# Substitutions in a nanobody against Type 1 fimbrial protein

The target was Type 1 fimbrial protein from Enterobacteriaceae.

Target sequence: MEMKHLNSLLGIALIGSASLANASVTEVNAGTINFNGKVVSPPCVVAQSDNSKNVTLNDVAKNQFYGSGASIASVGQVGSQPAEFTIHLEQCDTSQAQDVTFKFKGETDTSNSEVLKNIAASDAATGVGVALFENDGTTPVKINESTTTPLIIPVGAATGEQTFKADYIATESTVSIGDVLATATFDVTFN

Starting nanobody, numbered sequentially along the chain: QVQLQESGGGLVQPGGSLRLSCAASGFTFSDAIMNWVRQAPGEGREWVSSISGNGGSKYYADSVKGRFTIARDNVKNTLYLLMDSLKSDDTAVYYCARKEDDNYDFAKAKYSWGQGTQVTVSS

Modelled complex:
Amino acid sequence: MEMKHLNSLLGIALIGSASLANASVTEVNAGTINFNGKVVSPPCVVAQSDNSKNVTLNDVAKNQFYGSGASIASVGQVGSQPAEFTIHLEQCDTSQAQDVTFKFKGETDTSNSEVLKNIAASDAATGVGVALFENDGTTPVKINESTTTPLIIPVGAATGEQTFKADYIATESTVSIGDVLATATFDVTFN
Amino acid sequence: QVQLQESGGGLVQPGGSLRLSCAASGFTFSDAIMNWVRQAPGEGREWVSSISGNGGSKYYADSVKGRFTIARDNVKNTLYLLMDSLKSDDTAVYYCARKEDDNYDFAKAKYSWGQGTQVTVSS
């Protein structure tokens, strides 16, 4: 009798009897399967206030993206209107330190895959997206990639928080006036 | 030479507020993880809160979460602790401390200490 392999965390051999009988049903002890696992508590919980955040960027003048006398925008020029937002971790396991990284996920700009796309429905500005930064305002937080500077939650801390910055960024050589809206979800990873 | 000088302590009623300040000199303040640690009468030192060098990361002990806010001003080289909803259990000497090592158990890390400022919460 040929045994089929089962995809298992444990190497369990299943020994089955081929029925050679043509009469009665016979039950046999064919083997044992062990299921092992663990129920764990999460290291921290994201604060409920962070489930749906609204971050307002100050208005930016179109000429912010153009050099003095320039007829084209400087691709990569930021809006100099940084807005802060903070992610709060609560109910942290105080018995050990945690190395926390974030991943902001969303639709990215067609010309710059590291920044959020402007998804405003009507009267949308063109040639701009929304870039994220670490709190220093200069280290990029790339969309759909894990953050490079971890938040280290120390032993004994019940809460921790990480501040980021958002700003406009020119993604094309022509920037038009209009509305800007961007959306991201985020994942938190405990390493 | 690291110098840390706390101020802003005092006597306050339960439910009251205080703002502690710590003037820092003798090191690059914006590079340092800064901390508040308190010591109640007859007790060991209790880590309260920490803030990263650029202020982007903040941490709180369970005993103070939601009531205390740590902040820093890297232009003025000053650390702050904003204390709200004060309780009698908050009565302690509060120390400003610069973290000296890479120990992630902040209660057991090595610190340079200030002189402390007394906070008394009395009903």

All structures and binding effects here were computed rather than measured, and they may be mistaken.

## Glutamine in place of Gly56

With glutamine in place of the binder's Gly56, the predicted interface became far weaker. This CDR2 glycine had made backbone hydrogen bonds to target Gln162 and Thr163. Glutamine kept the Thr163 bond, traded the other for one to the backbone of target Asn135, and rested against target Glu134, Asn135 and Gln162. The added contact did not help, perhaps because the loop needed glycine's backbone freedom. The starting design remained the running best.

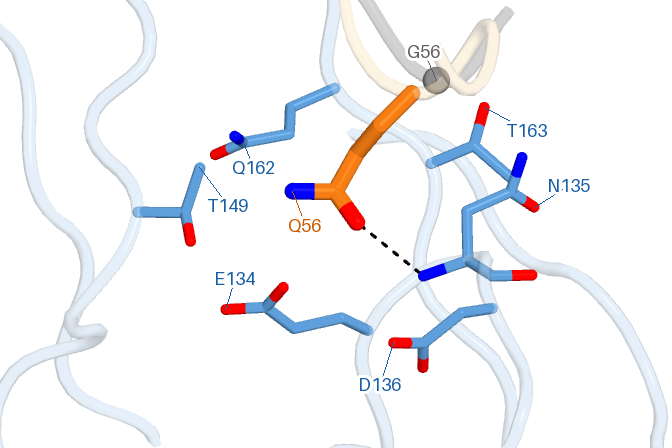
Glutamine (orange) in place of Gly56 (gray), with target Glu134, Asn135, Gln162 and Thr163 in blue. Here and below, any dashes link polar atoms that lie close in one sampled model; the text counts only contacts that most of the models share.

## Glutamate in place of Gly56, glycine in place of Lys58

The candidate with glutamate in place of Gly56 and glycine in place of Lys58 had far lower predicted affinity than the running best. Lys58, also in CDR2, had paired its backbone with target Glu161 and lain against that residue. No reliable binding pose emerged, so disruption of the backbone pairing along this target strand was only a possible cause.

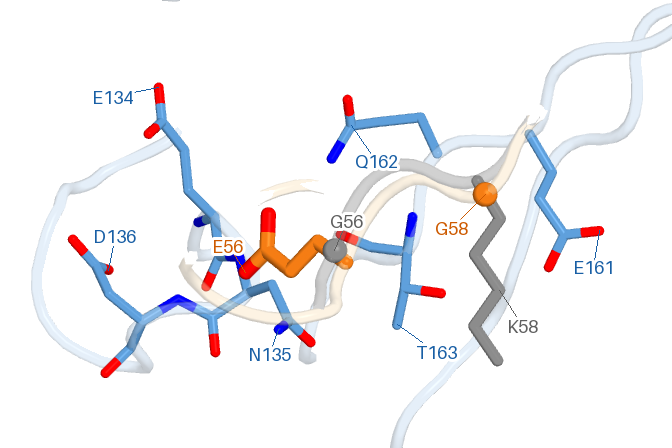
Glutamate at 56 and glycine at 58, laid onto the earlier design's pose beside target Asn135, Glu161, Gln162 and Thr163.

## Phenylalanine in place of Asp105

The binder with phenylalanine in place of Asp105 was expected to bind far less avidly than the running best. Asp105, in CDR3, had touched Val155 in a target loop. A hydrophobic ring might seem a natural partner for valine, but the candidate could not be placed with confidence, and the contacts left the loss unexplained.

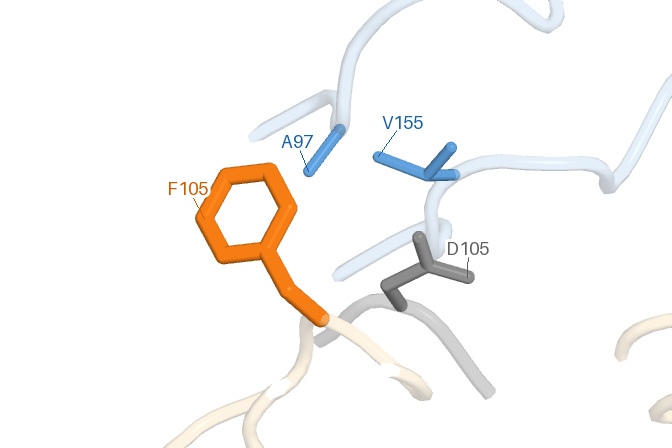
Phenylalanine in place of Asp105, with target Ala97 and Val155.

## Tyrosine in place of Gly56, asparagine in place of Lys58

Tyrosine in place of Gly56 and asparagine in place of Lys58 made for a far looser binder in the predictions. The original residues had bonded to the backbone of target Thr163 and Glu161, while the new contacts were uncertain. Either the bulky ring or the loss of lysine's reach and charge could have been responsible.

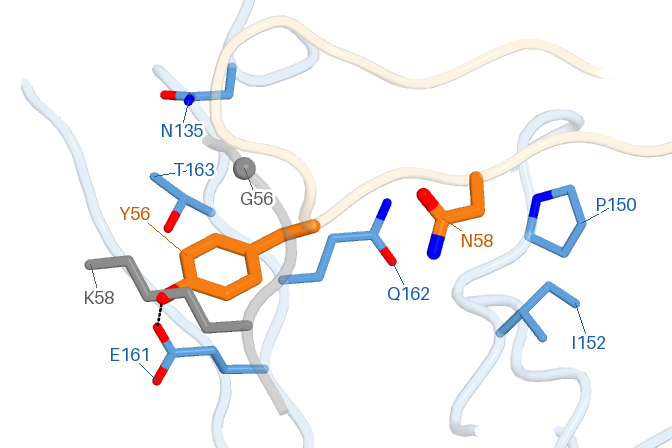
Tyrosine at 56 and asparagine at 58, with target Asn135, Glu161, Gln162 and Thr163.

## Alanine in place of Gly56 and Lys58

As a variant of the running best, the candidate with alanine in place of both Gly56 and Lys58 was a far weaker predicted binder. It had no dependable pose to show whether the bonds to target Glu161, Gln162 and Thr163 survived. Even small side chains fared poorly at this pair, suggesting that bulk was not the whole problem.

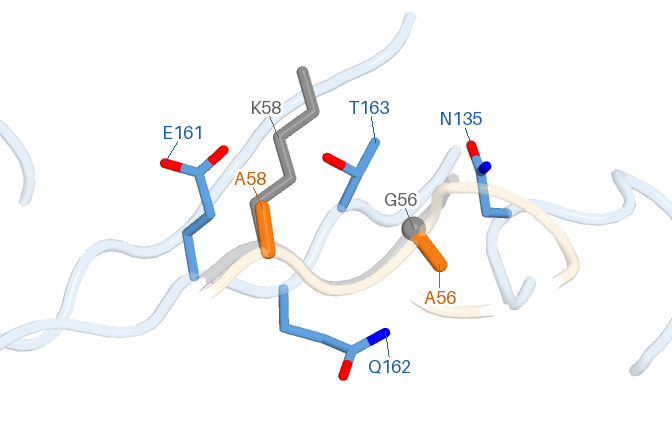
Alanines at 56 and 58, with target Asn135, Glu161, Gln162 and Thr163.

## Glycine in place of Ser57, proline in place of Phe106

When glycine went in place of Ser57 and proline in place of Phe106, predicted affinity fell. In CDR2, serine's hydrogen bond to target Gln162 gave way to glancing contact. In CDR3, phenylalanine had leaned on target Pro154, whereas proline met Val155 instead. Both losses plausibly mattered, but their effects could not be separated.

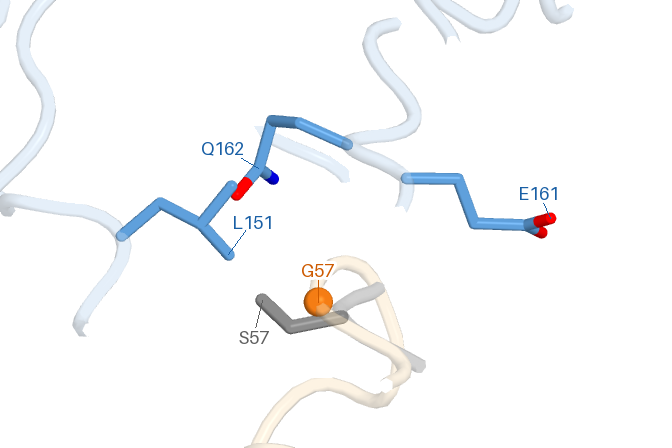
Glycine in place of Ser57, with target Leu151, Glu161 and Gln162.

## Arginine in place of Lys58, leucine in place of Tyr104

With arginine in place of Lys58 and leucine in place of Tyr104, the modelled interface became stronger. Arginine preserved lysine's contacts and added a salt bridge to target Glu161 and a hydrogen bond to target Thr163, as its broad, charged tip is well suited to do.

In CDR3, leucine kept tyrosine's contact with target Ala97 and its backbone bond to target Val155, but lost touch with target Ile152. The binder's framework Trp47 also gained contact with target Pro154. The pair was carried forward as the running best, though this comparison could not divide the credit.

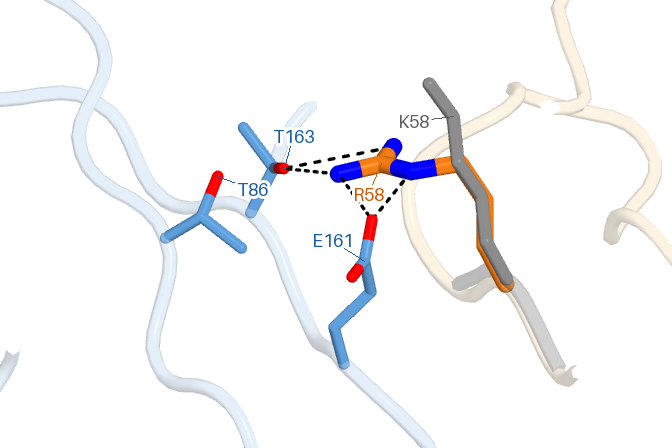
Arginine in place of Lys58, with target Thr86, Glu161 and Thr163.

## Threonine in place of Arg58

The computed affinity of the candidate with threonine in place of Arg58 was far lower than that of the running best. Threonine still paired with the backbone of target Glu161 and made another hydrogen bond to that residue. However, the packing, the salt bridge and the bond to target Thr163 disappeared, suggesting that length and positive charge mattered here.

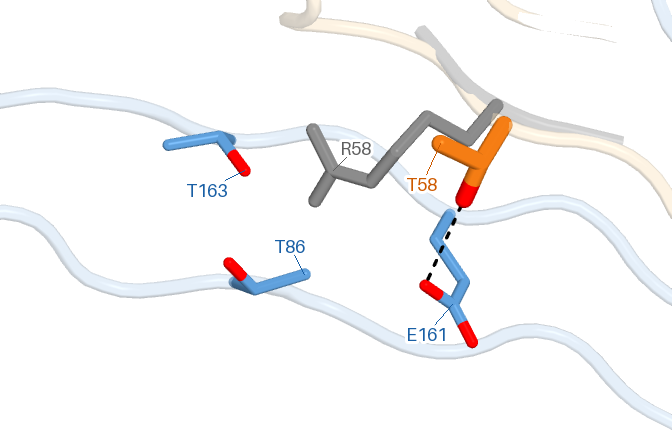
Threonine in place of Arg58, with target Thr86, Glu161 and Thr163.

## Tryptophan in place of Tyr59, leucine in place of Asp105

The binder with tryptophan in place of Tyr59 and leucine in place of Asp105 was predicted to bind far less avidly. Tyr59, in CDR2, had lain across target Leu151 through Pro154 and hydrogen-bonded to the backbone of Ile152, while Asp105 had met target Val155. The new complex was too uncertain to interpret. The larger ring may have fitted badly, or losing aspartate may again have been costly.

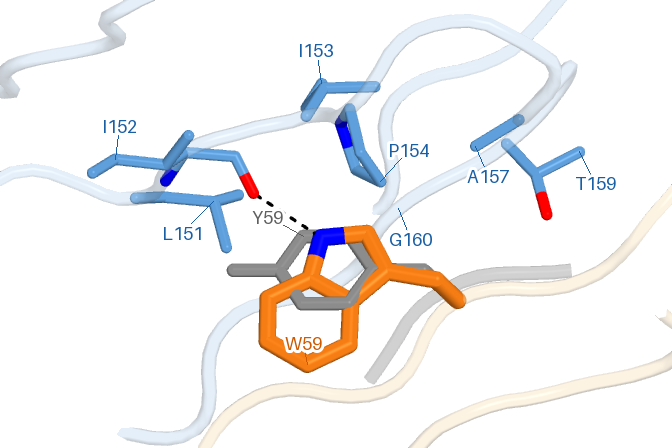
Tryptophan in place of Tyr59, with target Leu151, Ile152, Ile153 and Pro154.

## Aspartate in place of Tyr59

Aspartate in place of Tyr59 was predicted to make binding far looser than in the running best. No trustworthy pose was found, but a short, charged side chain was probably a poor replacement for a ring covering the target's hydrophobic stretch from Leu151 to Pro154.

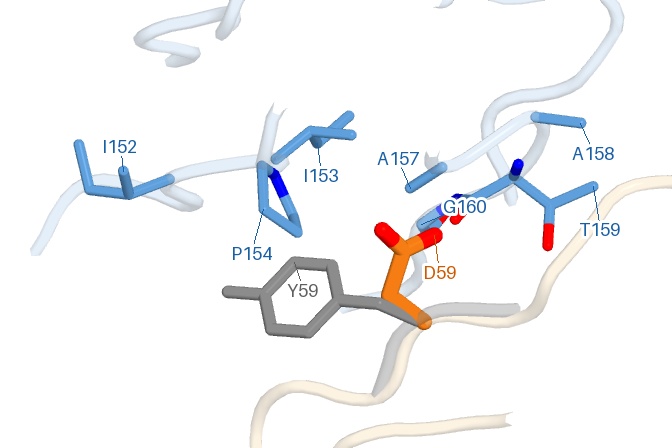
Aspartate in place of Tyr59, laid onto the earlier design's pose beside target Ile152, Ile153 and Pro154.

## Alanine in place of Gly55

The candidate with alanine in place of Gly55 was a weaker predicted binder than the running best. Both residues only grazed target Asn135, so the contacts did not explain the difference. This part of CDR2 may have favored a backbone shape more accessible to glycine.

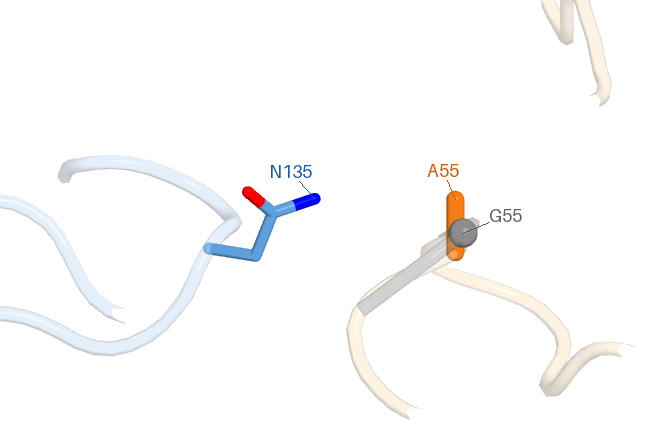
Alanine in place of Gly55, with target Asn135.

## Threonine in place of Gly56, histidine in place of Arg58

When threonine went in place of Gly56 and histidine in place of Arg58, computed affinity fell sharply. The old residues had held target Thr163 and Glu161, and the new ones could not be positioned reliably. Branched threonine may have constrained the loop, while histidine, shorter and mostly neutral, was unlikely to reproduce arginine's salt bridge.

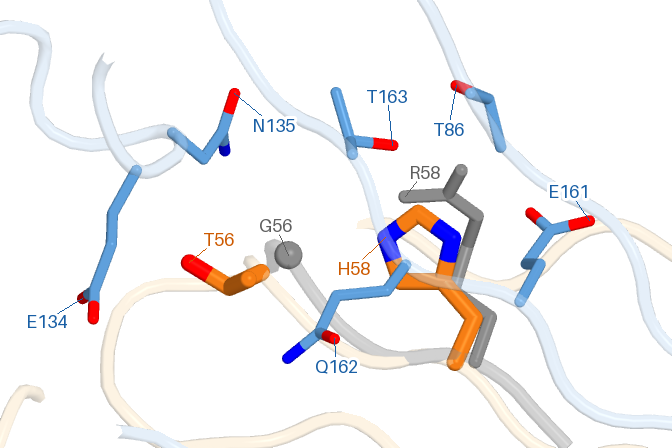
Threonine at 56 and histidine at 58, with target Asn135, Glu161, Gln162 and Thr163.

## Tyrosine in place of Leu104

With tyrosine back in place of Leu104, the predicted interface became weaker. The backbone bond to target Val155 persisted, but the side chain touched target Ile152 instead of Ala97, and binder Trp47 lost contact with target Pro154. This reversal isolated a benefit of leucine alongside Arg58, possibly a better fit against Ala97.

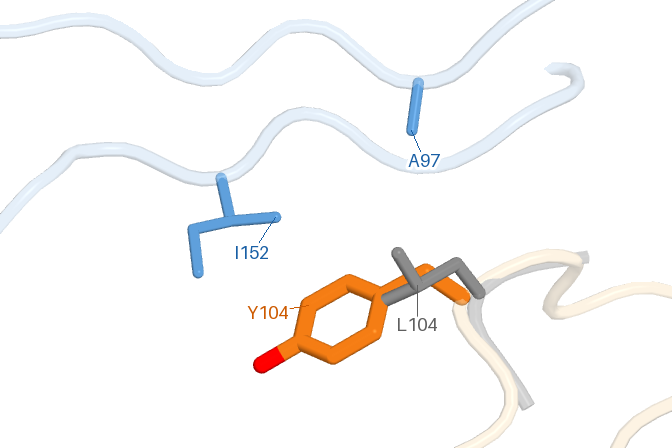
Tyrosine in place of Leu104, with target Ala97 and Ile152.

## Threonine in place of Gly56 and Arg58

The candidate with threonine in place of both Gly56 and Arg58 had far lower modelled affinity than the running best. No convincing arrangement replaced the old bonds to target Glu161 and Thr163. Threonine at 58 had already been very costly alone, so the share due to position 56 was unclear.

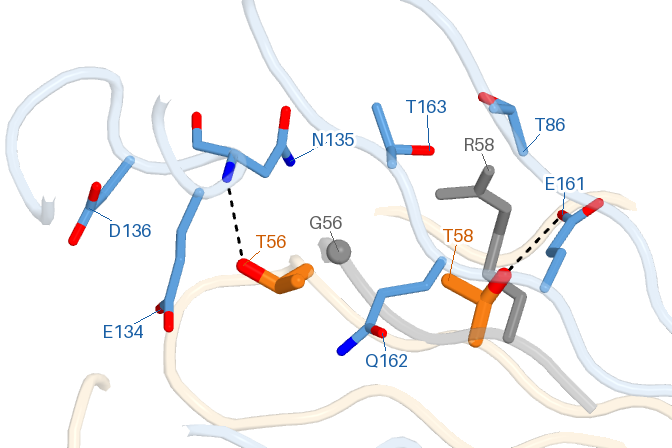
Threonines at 56 and 58, with target Asn135, Glu161, Gln162 and Thr163.

## Histidine in place of Arg58, methionine in place of Tyr59

The binder with histidine in place of Arg58 and methionine in place of Tyr59 was expected to bind far less avidly. Histidine touched and hydrogen-bonded to target Glu161 but lacked the salt bridge and the bond to target Thr163. Methionine reached target Ile153 and Pro154 while giving up Leu151 and Ile152, including tyrosine's hydrogen bond. Each apparently did only part of its predecessor's job.

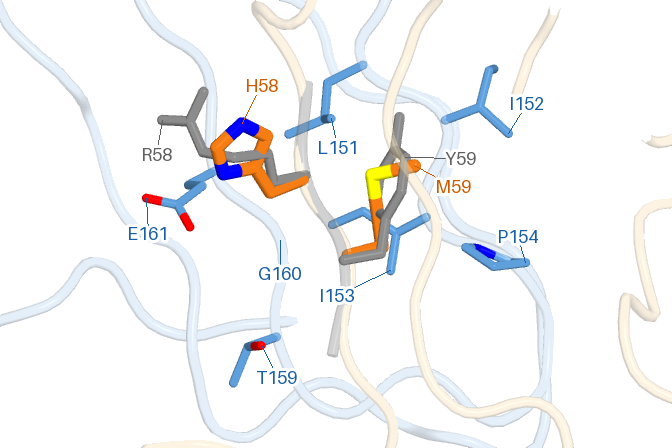
Histidine at 58 and methionine at 59, with target Leu151 through Pro154 and Glu161.

## Tyrosine in place of Ser57, isoleucine in place of Leu104

Tyrosine in place of Ser57 and isoleucine in place of Leu104 left predicted binding about as tight as before. In the running best, Ser57 only brushed the target, whereas tyrosine settled against target Leu151 and Gln162 and hydrogen-bonded to the latter. Isoleucine kept leucine's contacts and added target Ile152 and Pro154.

Elsewhere, binder Tyr59 gained contact with target Gly160, and binder Trp47 lost target Pro154. The extra contacts brought no clear net benefit, and neither substitution was kept.

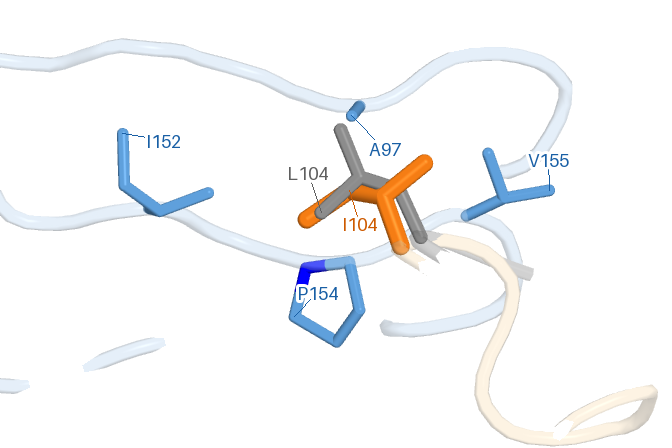
Isoleucine in place of Leu104, with target Ala97, Ile152, Pro154 and Val155.

## Glutamine in place of Ser57

As a variant of the running best, the candidate with glutamine in place of Ser57 was a stronger predicted binder. Where serine had scarcely reached, glutamine lay against target Leu151 and Gln162 and hydrogen-bonded to both Gln162 and the backbone of target Pro150. Its length and amide tip probably let it span these partners. It became the running best.

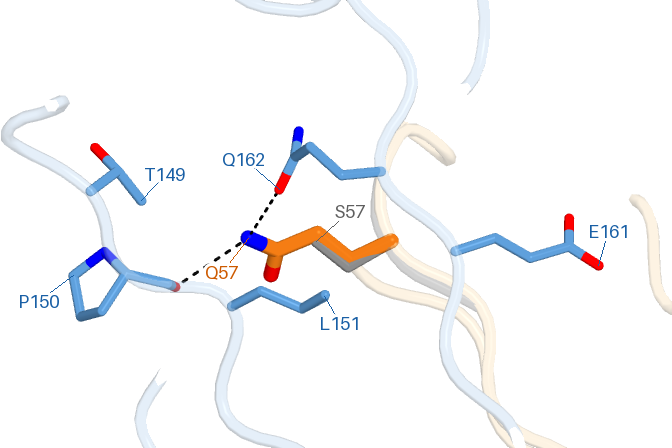
Glutamine in place of Ser57, with target Pro150, Leu151 and Gln162.

## Asparagine in place of Ser52, tyrosine in place of Phe106

When asparagine went in place of Ser52 and tyrosine in place of Phe106, predicted affinity rose. Position 52, in CDR2, made no lasting target contact before or after, and tyrosine rested on target Pro154 as phenylalanine had. The contacts did not account for the gain or show which substitution supplied it. Both were kept.

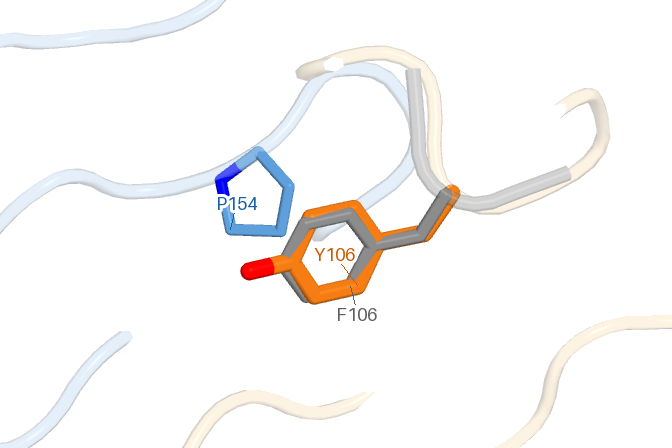
Tyrosine in place of Phe106, with target Pro154.

## The overall best design

The best candidate differed from the start by Asn52, Gln57, Arg58, Leu104 and Tyr106. Its interface was modelled with confidence, and it was predicted to bind far better than the starting nanobody.

Final sequence: QVQLQESGGGLVQPGGSLRLSCAASGFTFSDAIMNWVRQAPGEGREWVSSINGNGGQRYYADSVKGRFTIARDNVKNTLYLLMDSLKSDDTAVYYCARKEDDNLDYAKAKYSWGQGTQVTVSS

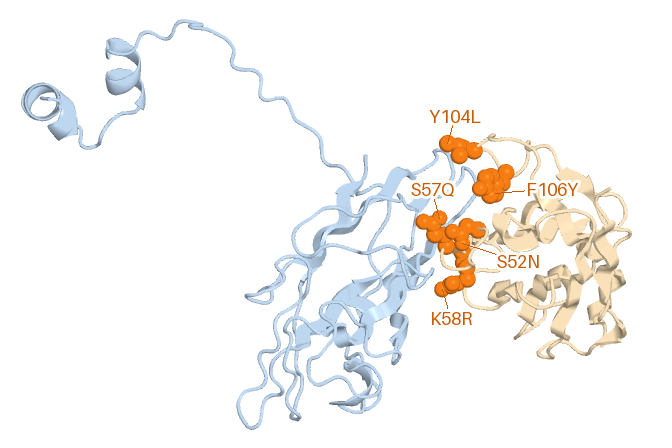
The whole final complex, with the target in pale blue, the binder in pale orange and the side chains that differ from the start as orange spheres.

## What this target wants from a binder

The predictions favored a binder whose backbone ran alongside the target's, with Gly56, Arg58 and Tyr60 bonding to target Thr163, Glu161, Thr159 and Ala158. Along that stretch they preferred a long, positive arginine at 58 facing target Glu161, and a glutamine at 57 linking target Pro150 and Gln162. Tyrosine at 59 combined coverage of the hydrophobic target segment from Leu151 to Pro154 with a hydrogen bond to its backbone.

In CDR3, they favored aliphatic leucine at 104 near target Ala97, aspartate at 105 beside target Val155, and an aromatic ring at 106 on target Pro154, although position 106 only ever changed together with another.

The predictions argued against replacing Gly55 or Gly56, putting a short or neutral side chain at 58, giving up Tyr59, or placing a large hydrophobic residue at 105. Additional contact alone did not reliably improve predicted binding, and the favored designs all left the backbone pairing and both glycines intact.